Mutating a nanobody against a bacterial tRNA deaminase

The target was tRNA(adenine(34)) deaminase from a Gammaproteobacteria bacterium: MNHNDYMQIALDELHAGVKSGLNPVGSIIVRHKDGEIIGRGRNLVPIHNDPTAHAEVIAIRQACDHSGMPKLTDCTLYTTLEPCPMCCWAILTAGIEQLVLGARLTVIKKVNYGDYTVENLVAMTNANITITTGIREEECARLRSAWELR

The starting binder was a nanobody of 123 residues: QVQLVESGGGLVQAGGSLRLSCAASGRTSSIYRMAWFRQAPGKEREFVAAVARSGSEEYADSVKGRFTISRDNAKNTVFLQMNSLKPEDTAVYYCAAITDDDDNPFGDDIYYWGQGTQVTVSS

Modelled complex:
Amino acid sequence: MNHNDYMQIALDELHAGVKSGLNPVGSIIVRHKDGEIIGRGRNLVPIHNDPTAHAEVIAIRQACDHSGMPKLTDCTLYTTLEPCPMCCWAILTAGIEQLVLGARLTVIKKVNYGDYTVENLVAMTNANITITTGIREEECARLRSAWELR
Amino acid sequence: QVQLVESGGGLVQAGGSLRLSCAASGRTSSIYRMAWFRQAPGKEREFVAAVARSGSEEYADSVKGRFTISRDNAKNTVFLQMNSLKPEDTAVYYCAAITDDDDNPFGDDIYYWGQGTQVTVSS
């Protein structure tokens, strides 16, 4: 499976979340050795009453439970939206080596993380992580932007 | 702060109807979406219906065609009309207000919850 195929699976999580009235972000974690999806996540903040229950964090928790280890060094995280600073740091803490993202936070007018980008935060560290952008970007951006209607 | 008070729960026979109400008070100008969630014993809380400030409505598949959400703009009150009730609808129903908190620069929505109202549907 290629990046577009894995991003579709992250989009399936996004769609399931929207159908349940949840923020449209989906994430998965893929183990490199066999291409197995070992973590899946969607925003569960209102379900868990947990402000940290973002799609990326949920996927990380599931992947670590699956592997029995608090490290995900030979894994790729796919997410439909650029991780916020909290989720980016969680990705680094988990030791994830590759991040593939769809849409950027700039498509959300209400988000105010200042000049933050995932690249800026990573650059503050010596983390060895590869960031791939633009995978299904237009689709991911459209789905997220539609949610911001009031 | 936003405070929510639910009312209208109770015991009803299958096929019957109930109307839930949720009155919001406090800093209600920041509320852009109101929703109903429900939680049955031993299950996770699940989405039921929502109405945005724009008037846009959303429903869980399990309640479409049977439940209607509506809003009284003058009273900051949201309603859930529940028709054709089934035993599977038995749960505590929670009102939620979703706010755009200008004091939170990190972008996450803030949810305020009511205390819940019990709905029991007997066969």
């Amino acid at each position: 499976m290629n990046h577009n195929d894995y991003m579709q699976i992250a989009l399936d999580e996004l769609h399931a979340g929207v159908k349940s009235g949840l923020n449209p972000v989906g994430s998965i974690i893929v183990r490199h050795k066999d291409g197995e999806i070992i973590g899946r996540g969607r925003n569960l903040v209102p379900i868990h009453n947990d402000p940290t229950a973002h799609a990326e964090v949920i996927a990380i928790r599931q992947a670590c439970d699956h592997s029995g280890m608090p490290k995900l060094t030979d894994c790729t995280l796919y997410t439909t939206l650029e991780p916020c600073p909290m989720c980016c740091w969680a990705i680094l803490t988990a030791g994830i080596e590759q991040l593939v993202l769809g849409a950027r936070l700039t498509v959300i007018k209400k988000v105010n993380y200042g000049d933050y980008t995932v690249e800026n935060l990573v650059a503050m560290t010596n983390a060895n992580i590869t960031i791939t952008t633009g995978i299904r970007e237009e689709e991911c951006a459209r789905l997220r932007s539609a949610w911001e209607l009031r | 702060q936003v405070q929510l008070v639910e009312s209208g729960g109770g015991l009803v026979q299958a096929g019957g109807s109930l109307r839930l109400s949720c009155a919001a008070s406090g800093r209600t100008s920041s509320i852009y979406r109101m929703a109903w969630f429900r939680q049955a014993p031993g299950k996770e809380r699940e989405f039921v219906a929502a109405v945005a400030r724009s008037g846009s409505e959303e429903y869980a598949d399990s309640v479409k065609g049977r439940f209607t959400i509506s809003r009284d703009n003058a009273k900051n009150t949201v309603f859930l009309q529940m028709n054709s009730l089934k035993p599977e609808d038995t749960a505590v129903y929670y009102c939620a207000a979703i706010t755009d908190d200008d004091d939170n620069p990190f972008g996450d929505d803030i949810y305020y919850w009511g205390q819940g109202t019990q709905v029991t549907v007997s066969s």

In the starting model, the nanobody's CDR1 rested on target Trp147 and Arg150, while CDR3 reached Pro46, His54, Lys110 and Tyr113. Its framework met target Lys19, Ser20, Gly21, Pro46 and Ile47. Numbering is sequential along each chain rather than by an antibody scheme. All structures and binding outcomes here were computed, not measured. Each candidate carried mutations in the binder and was compared with the reference, the best design up to that point.

The first candidate, p.Tyr32Ala + p.Arg53Glu + p.Asp108Leu + p.Tyr111Thr, was a far poorer predicted binder. It removed aromatic rings that had rested on target Arg150 and Pro46, along with Asp108's hydrogen bond to target His54. Arg53 had made no lasting contact. The model could not place this candidate reliably, and no single mutation could be blamed.

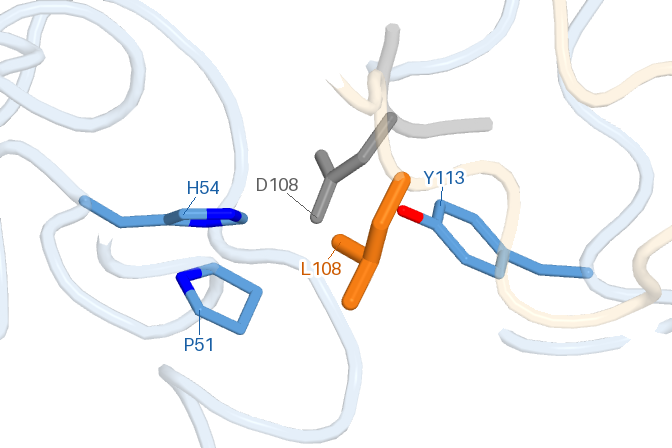
Position 108 in p.Asp108Leu beside target Pro51, His54 and Tyr113, with the old side chain gray, the new one orange and target residues blue. Dashes in these pictures mark polar contacts in a single prediction; only those that persist from model to model count as bonds in the text.

With p.Asp100Gly + p.Phe106Tyr + p.Asp108Glu + p.Tyr111Trp, predicted affinity was essentially unchanged. Gly100 gave up the salt bridge to target Lys110, and the longer Glu108 hydrogen-bonded to target Tyr113 instead of His54. Tyr106 still lay against Tyr113 and made a backbone hydrogen bond with target Asn112, while Trp111 still covered Pro46. Gains and losses may have cancelled.

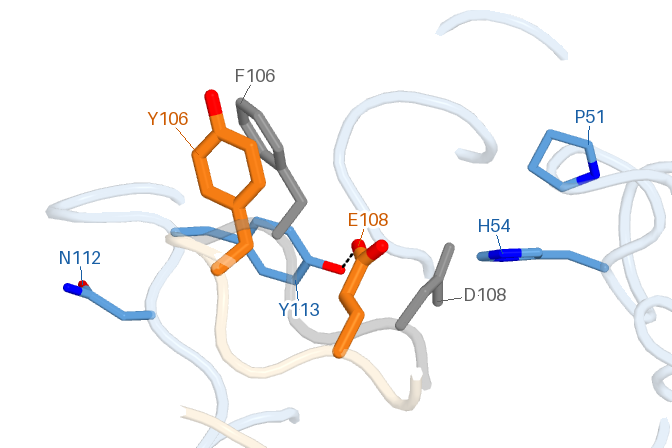
The mutations p.Phe106Tyr + p.Asp108Glu, with target Pro51, His54, Asn112 and Tyr113.

The pair p.Arg33His + p.Tyr111Leu was predicted to bind much worse. Arg33 had lain against target Trp147, and Tyr111 against target Pro46. Both replacements had less reach and may have loosened the two contacts at once, but no dependable pose emerged to show this.

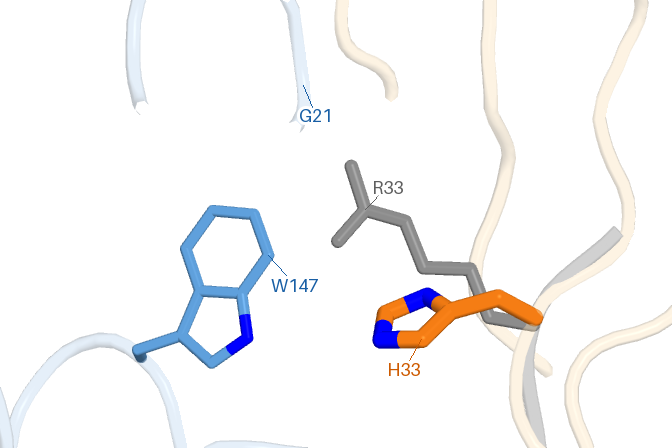
The p.Arg33His variant laid onto the earlier pose, near target Gly21 and Trp147.

On its own, p.Asp109Glu left predicted binding about level. Asp109 had only grazed target Asn23, whereas glutamate, one carbon longer, pressed against it and hydrogen-bonded to target Trp147. Binder Arg33 and Glu44 also gained hydrogen bonds. The contacts did not explain the lack of benefit, and the starting design remained the reference.

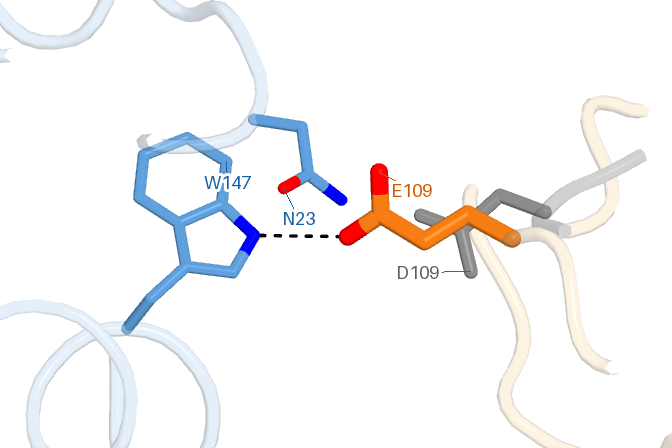
A close-up of p.Asp109Glu with target Asn23 and Trp147.

Predicted affinity fell steeply with p.Arg33Ile + p.Ser54Asp + p.Pro105Leu + p.Asp108His. Binder Ser54 and Pro105 had made only glancing contacts, but the set also replaced the arginine on target Trp147 and the aspartate bonded to target His54. Losing proline may have made CDR3 more flexible too. The binding mode was too uncertain to separate these effects.

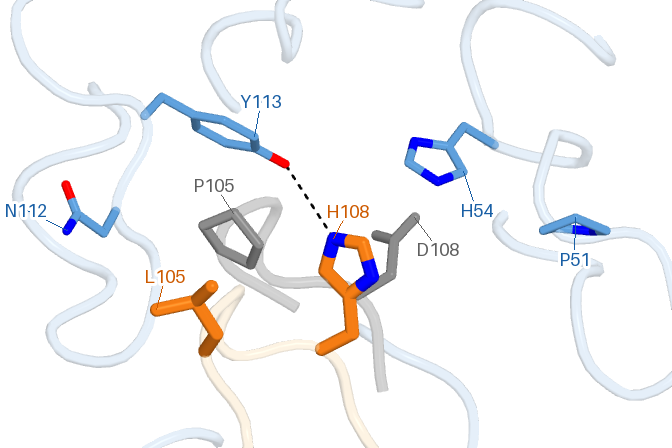
The mutations p.Asp108His + p.Pro105Leu, with target Pro51, His54, Asn112 and Tyr113.

The candidate p.Ala52Trp + p.Tyr111Asp was predicted to boost binding greatly, and it became the reference. In CDR2, Ala52 had made no consistent contact, whereas tryptophan packed against target Trp147 and Arg150. Its broad ring suited both another aromatic ring and arginine's flat, charged end. Asp111 traded the Pro46 contact for a salt bridge with target Lys110. The pose shifted, bringing framework Phe37 onto Pro46 and breaking Asp108's bond to target His54. Neither mutation was tested alone.

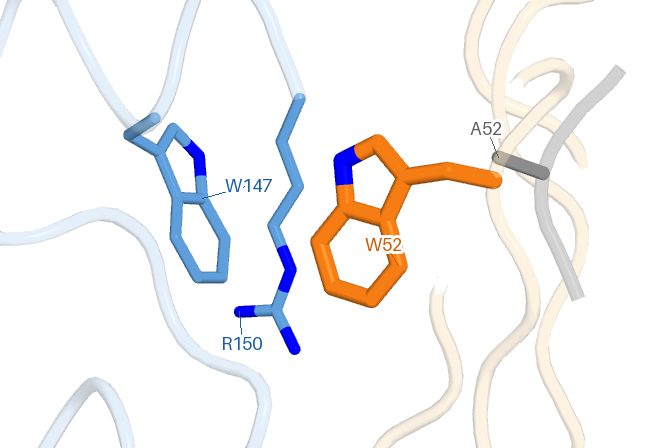
A close-up of p.Ala52Trp with target Trp147 and Arg150.

Against this new reference, p.Ser54Gln + p.Thr99Gln + p.Asp102Gln + p.Asn104Asp was predicted to diminish binding. Gln102 reached target Lys109, and Asp104 gained a salt bridge to Lys110 and a backbone bond to Asn112. However, the binder lost hydrogen bonds from Ser54 to target Arg150, Thr99 to Lys110 and Pro105 to Asn112. The new contacts apparently did not repay these losses.

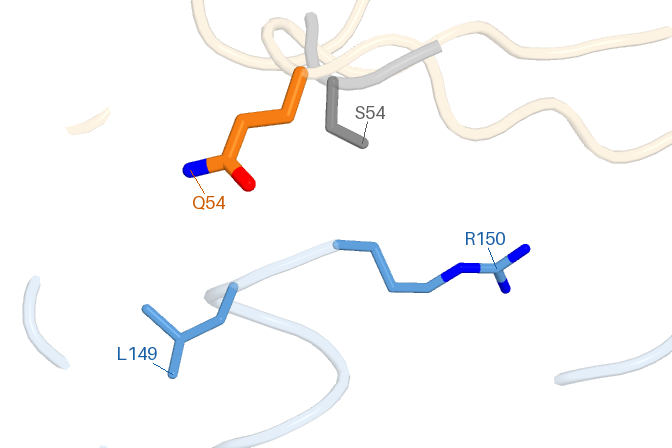
The mutation p.Ser54Gln beside target Leu149 and Arg150.

Predicted affinity increased with p.Tyr32Arg, which was carried forward. In the shifted pose, Tyr32 in CDR1 had no stable partner. Arginine hydrogen-bonded to the backbone of target Trp147 and Glu148 and lay against Glu148 and Arg150. A long, positive side chain plausibly suited the carbonyl groups and acidic residue at this helix end, enough to outweigh hydrogen bonds lost by binder Arg33 and Ser54.

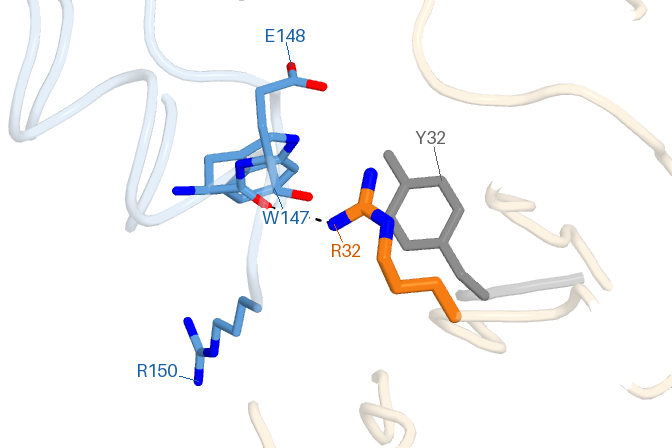
A close-up of p.Tyr32Arg with target Trp147, Glu148 and Arg150.

The mutation p.Glu58Asp made little difference to predicted binding and was not kept. Both acids formed a salt bridge with target Arg150, suggesting that this CDR2 position could present its charge from either length of side chain.

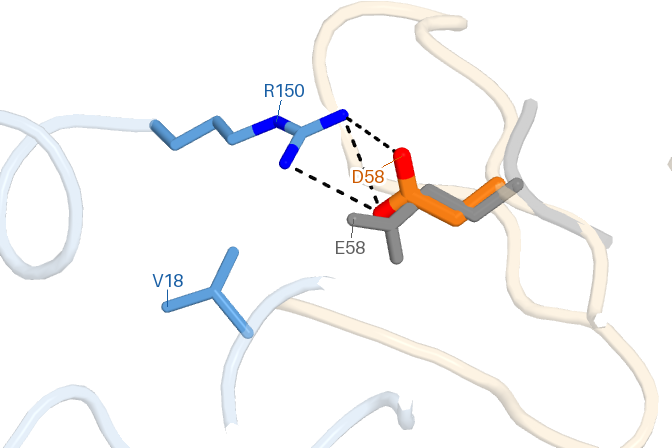
The mutation p.Glu58Asp near target Val18 and Arg150.

The set p.Arg32Tyr + p.Trp52Ala + p.Pro105Asn + p.Asp111Tyr was predicted to bind far worse. Three of these mutations restored starting residues, and the pose shifted again. Tyr32 lost arginine's backbone bonds, Ala52 touched target Arg150 but not Trp147, and Tyr111 exchanged the Lys110 salt bridge for Pro46. Asn105 kept the backbone bond to target Asn112, so undoing the earlier gains was the likelier cause.

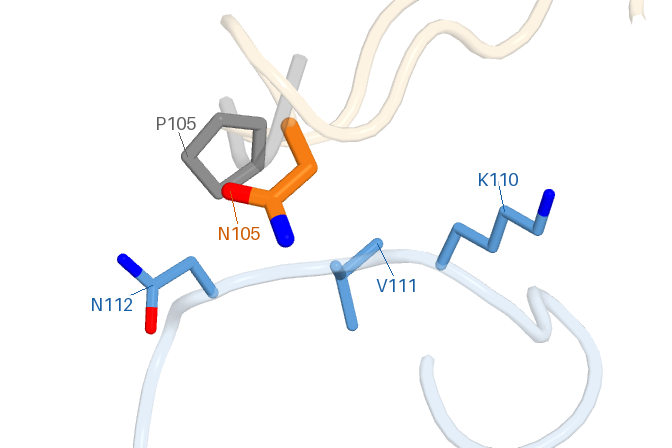
A close-up of p.Pro105Asn with target Lys110, Val111 and Asn112.

The combination p.Ser56Tyr + p.Gly107Ala + p.Asp109Glu + p.Asp111Tyr was a better predicted binder and became the reference. Like the serine before it, Tyr56 hydrogen-bonded to target Arg150, but it also laid a ring against that residue. Glu109 kept the contact with target Asn23 and added a hydrogen bond to Trp147, while Ala107, like glycine, only brushed the target. Tyr111 returned to Pro46, so its predecessor's salt bridge to Lys110 appeared dispensable. The credit could not be divided among the four.

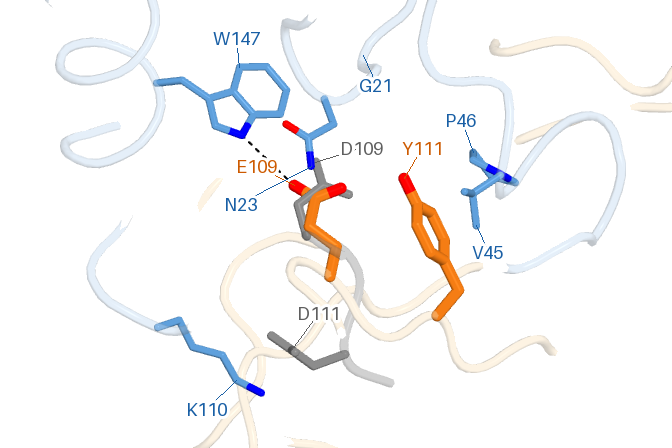
The mutations p.Asp109Glu + p.Asp111Tyr, with target Gly21, Asn23, Val45, Pro46, Lys110 and Trp147.

Predicted affinity held roughly steady with p.Arg33Tyr + p.Ser54Thr, and the reference stayed. Tyr33 lost arginine's hydrogen bond to the target Gly21 backbone but still covered Trp147. Thr54 bonded to the backbone of target Arg150, which serine had scarcely reached. That gain may have offset the loss, and a large aromatic residue seemed tolerable at position 33.

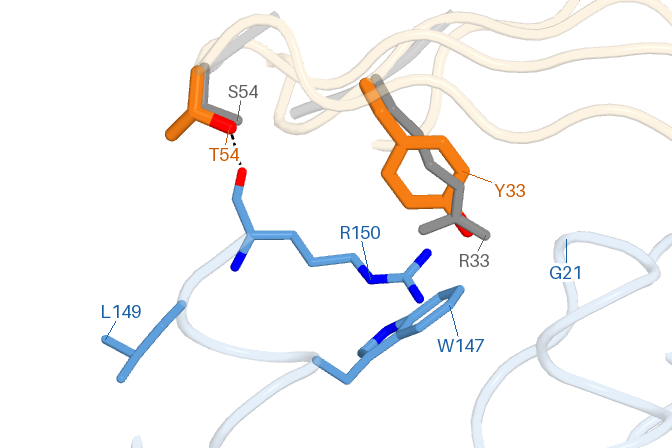
The mutations p.Arg33Tyr + p.Ser54Thr, with target Gly21, Trp147, Leu149 and Arg150.

With p.Tyr111Thr alone, predicted affinity decreased. Tyrosine had packed on target Pro46, a common ring-to-ring pairing, but the small threonine hardly reached it. Binder Glu109 also lost its contacts with Asn23 and Trp147, and Arg32 its bond to the Glu148 backbone. In this design, the tyrosine probably helped hold the wider interface in place.

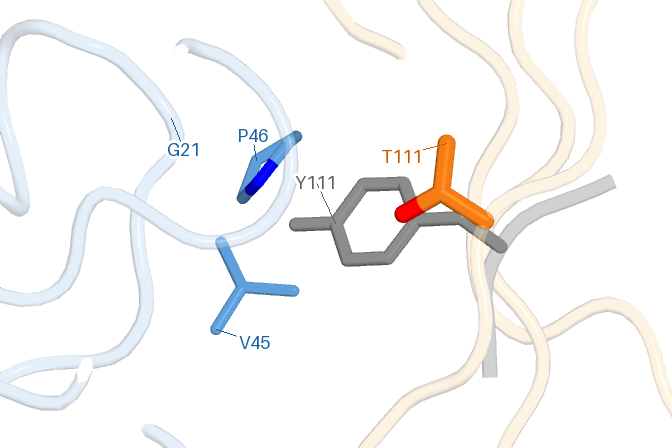
A close-up of p.Tyr111Thr with target Gly21, Val45 and Pro46.

The candidate p.Arg33Ser + p.Ser54Lys + p.Asp100Tyr + p.Asp101Thr was a poorer predicted binder. Ser33 reached neither target Gly21 nor Trp147, and binder Arg32 lost its hydrogen bond and salt bridge with Glu148. Lys54 gained a bond to the target Leu149 backbone, Tyr100 stayed against Lys110, and Thr101 lost a faint contact there. Removing two acids near that lysine may have added to the cost.

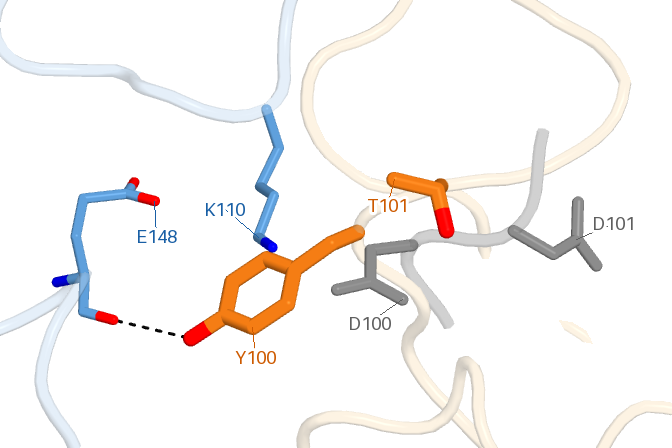
The mutations p.Asp100Tyr + p.Asp101Thr beside target Lys110 and Glu148.

The single mutation p.Arg33Gly was predicted to bind worse. Without a side chain, position 33 lost both the Gly21 hydrogen bond and the packing against target Trp147, and neighbouring Arg32 again let go of Glu148. New packing by binder Ser54, Phe106 and Glu109 did not compensate, suggesting that Arg33 both made contacts and steadied CDR1.

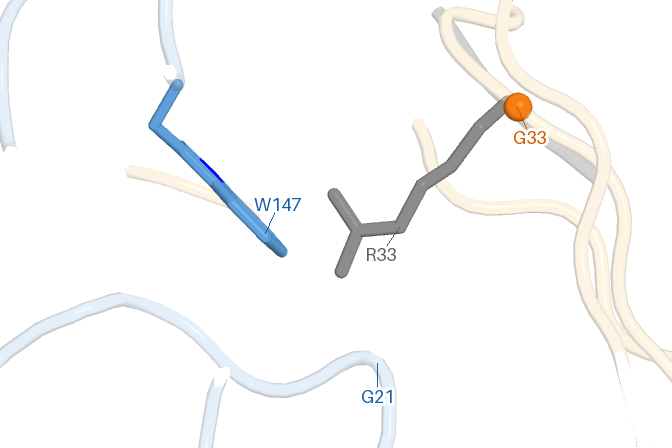
A close-up of p.Arg33Gly with target Gly21 and Trp147.

Predicted affinity fell sharply with p.Arg33Pro + p.Trp52Gly + p.Pro105Asp + p.Glu109Asp. The set removed or shortened three side chains that had met target Trp147 and replaced the proline whose backbone bonded to target Asn112. No trustworthy pose was obtained, so the collapse of contacts around Trp147 was only a plausible explanation.

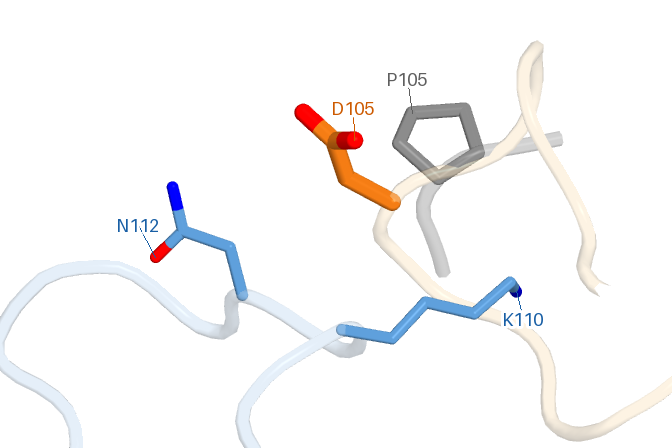
The mutation p.Pro105Asp beside target Lys110 and Asn112.

The best design overall carried p.Tyr32Arg + p.Ala52Trp + p.Ser56Tyr + p.Gly107Ala + p.Asp109Glu, with position 111 back at its original tyrosine. It was predicted to bind far better than the start, and its interface was modelled with confidence.

Its sequence was: QVQLVESGGGLVQAGGSLRLSCAASGRTSSIRRMAWFRQAPGKEREFVAAVWRSGYEEYADSVKGRFTISRDNAKNTVFLQMNSLKPEDTAVYYCAAITDDDDNPFADEIYYWGQGTQVTVSS

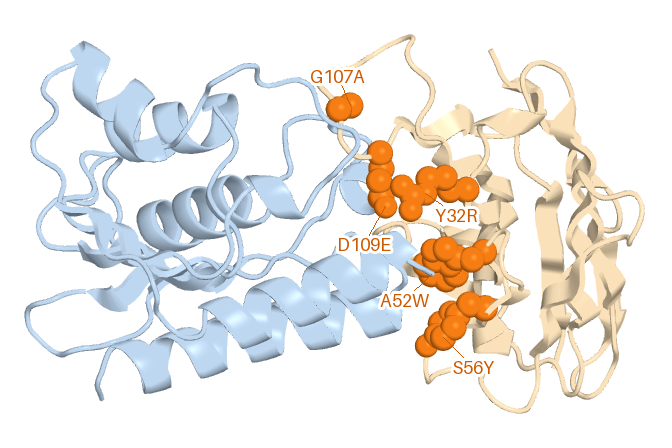
The whole final complex, with the target pale blue, the binder pale orange and the side chains that differ from the start as orange spheres.

The predictions favored a binder that surrounded target Trp147 and Arg150 with large side chains: tryptophan at 52, tyrosine at 56, and arginine or perhaps tyrosine at 33. They favored arginine at 32 to meet target Glu148, and either acid at 58 served to pair with Arg150. Glu109 linked target Asn23 and Trp147, although it brought no predicted gain when tried alone. A second patch, target Pro46 and Ile47, was covered by binder Tyr111 and framework residues including Phe37 and Trp113, while the CDR3 backbone at 105 and 106 bonded to target Asn112 and Tyr113.

The predictions argued against very small residues at 33, threonine in place of Tyr111, and stripping several contacts from Trp147 at once. Extra salt bridges to target Lys110 were no guarantee of better predicted binding. The evidence was firmest at positions 32, 33 and 111, where single mutations changed the outcome.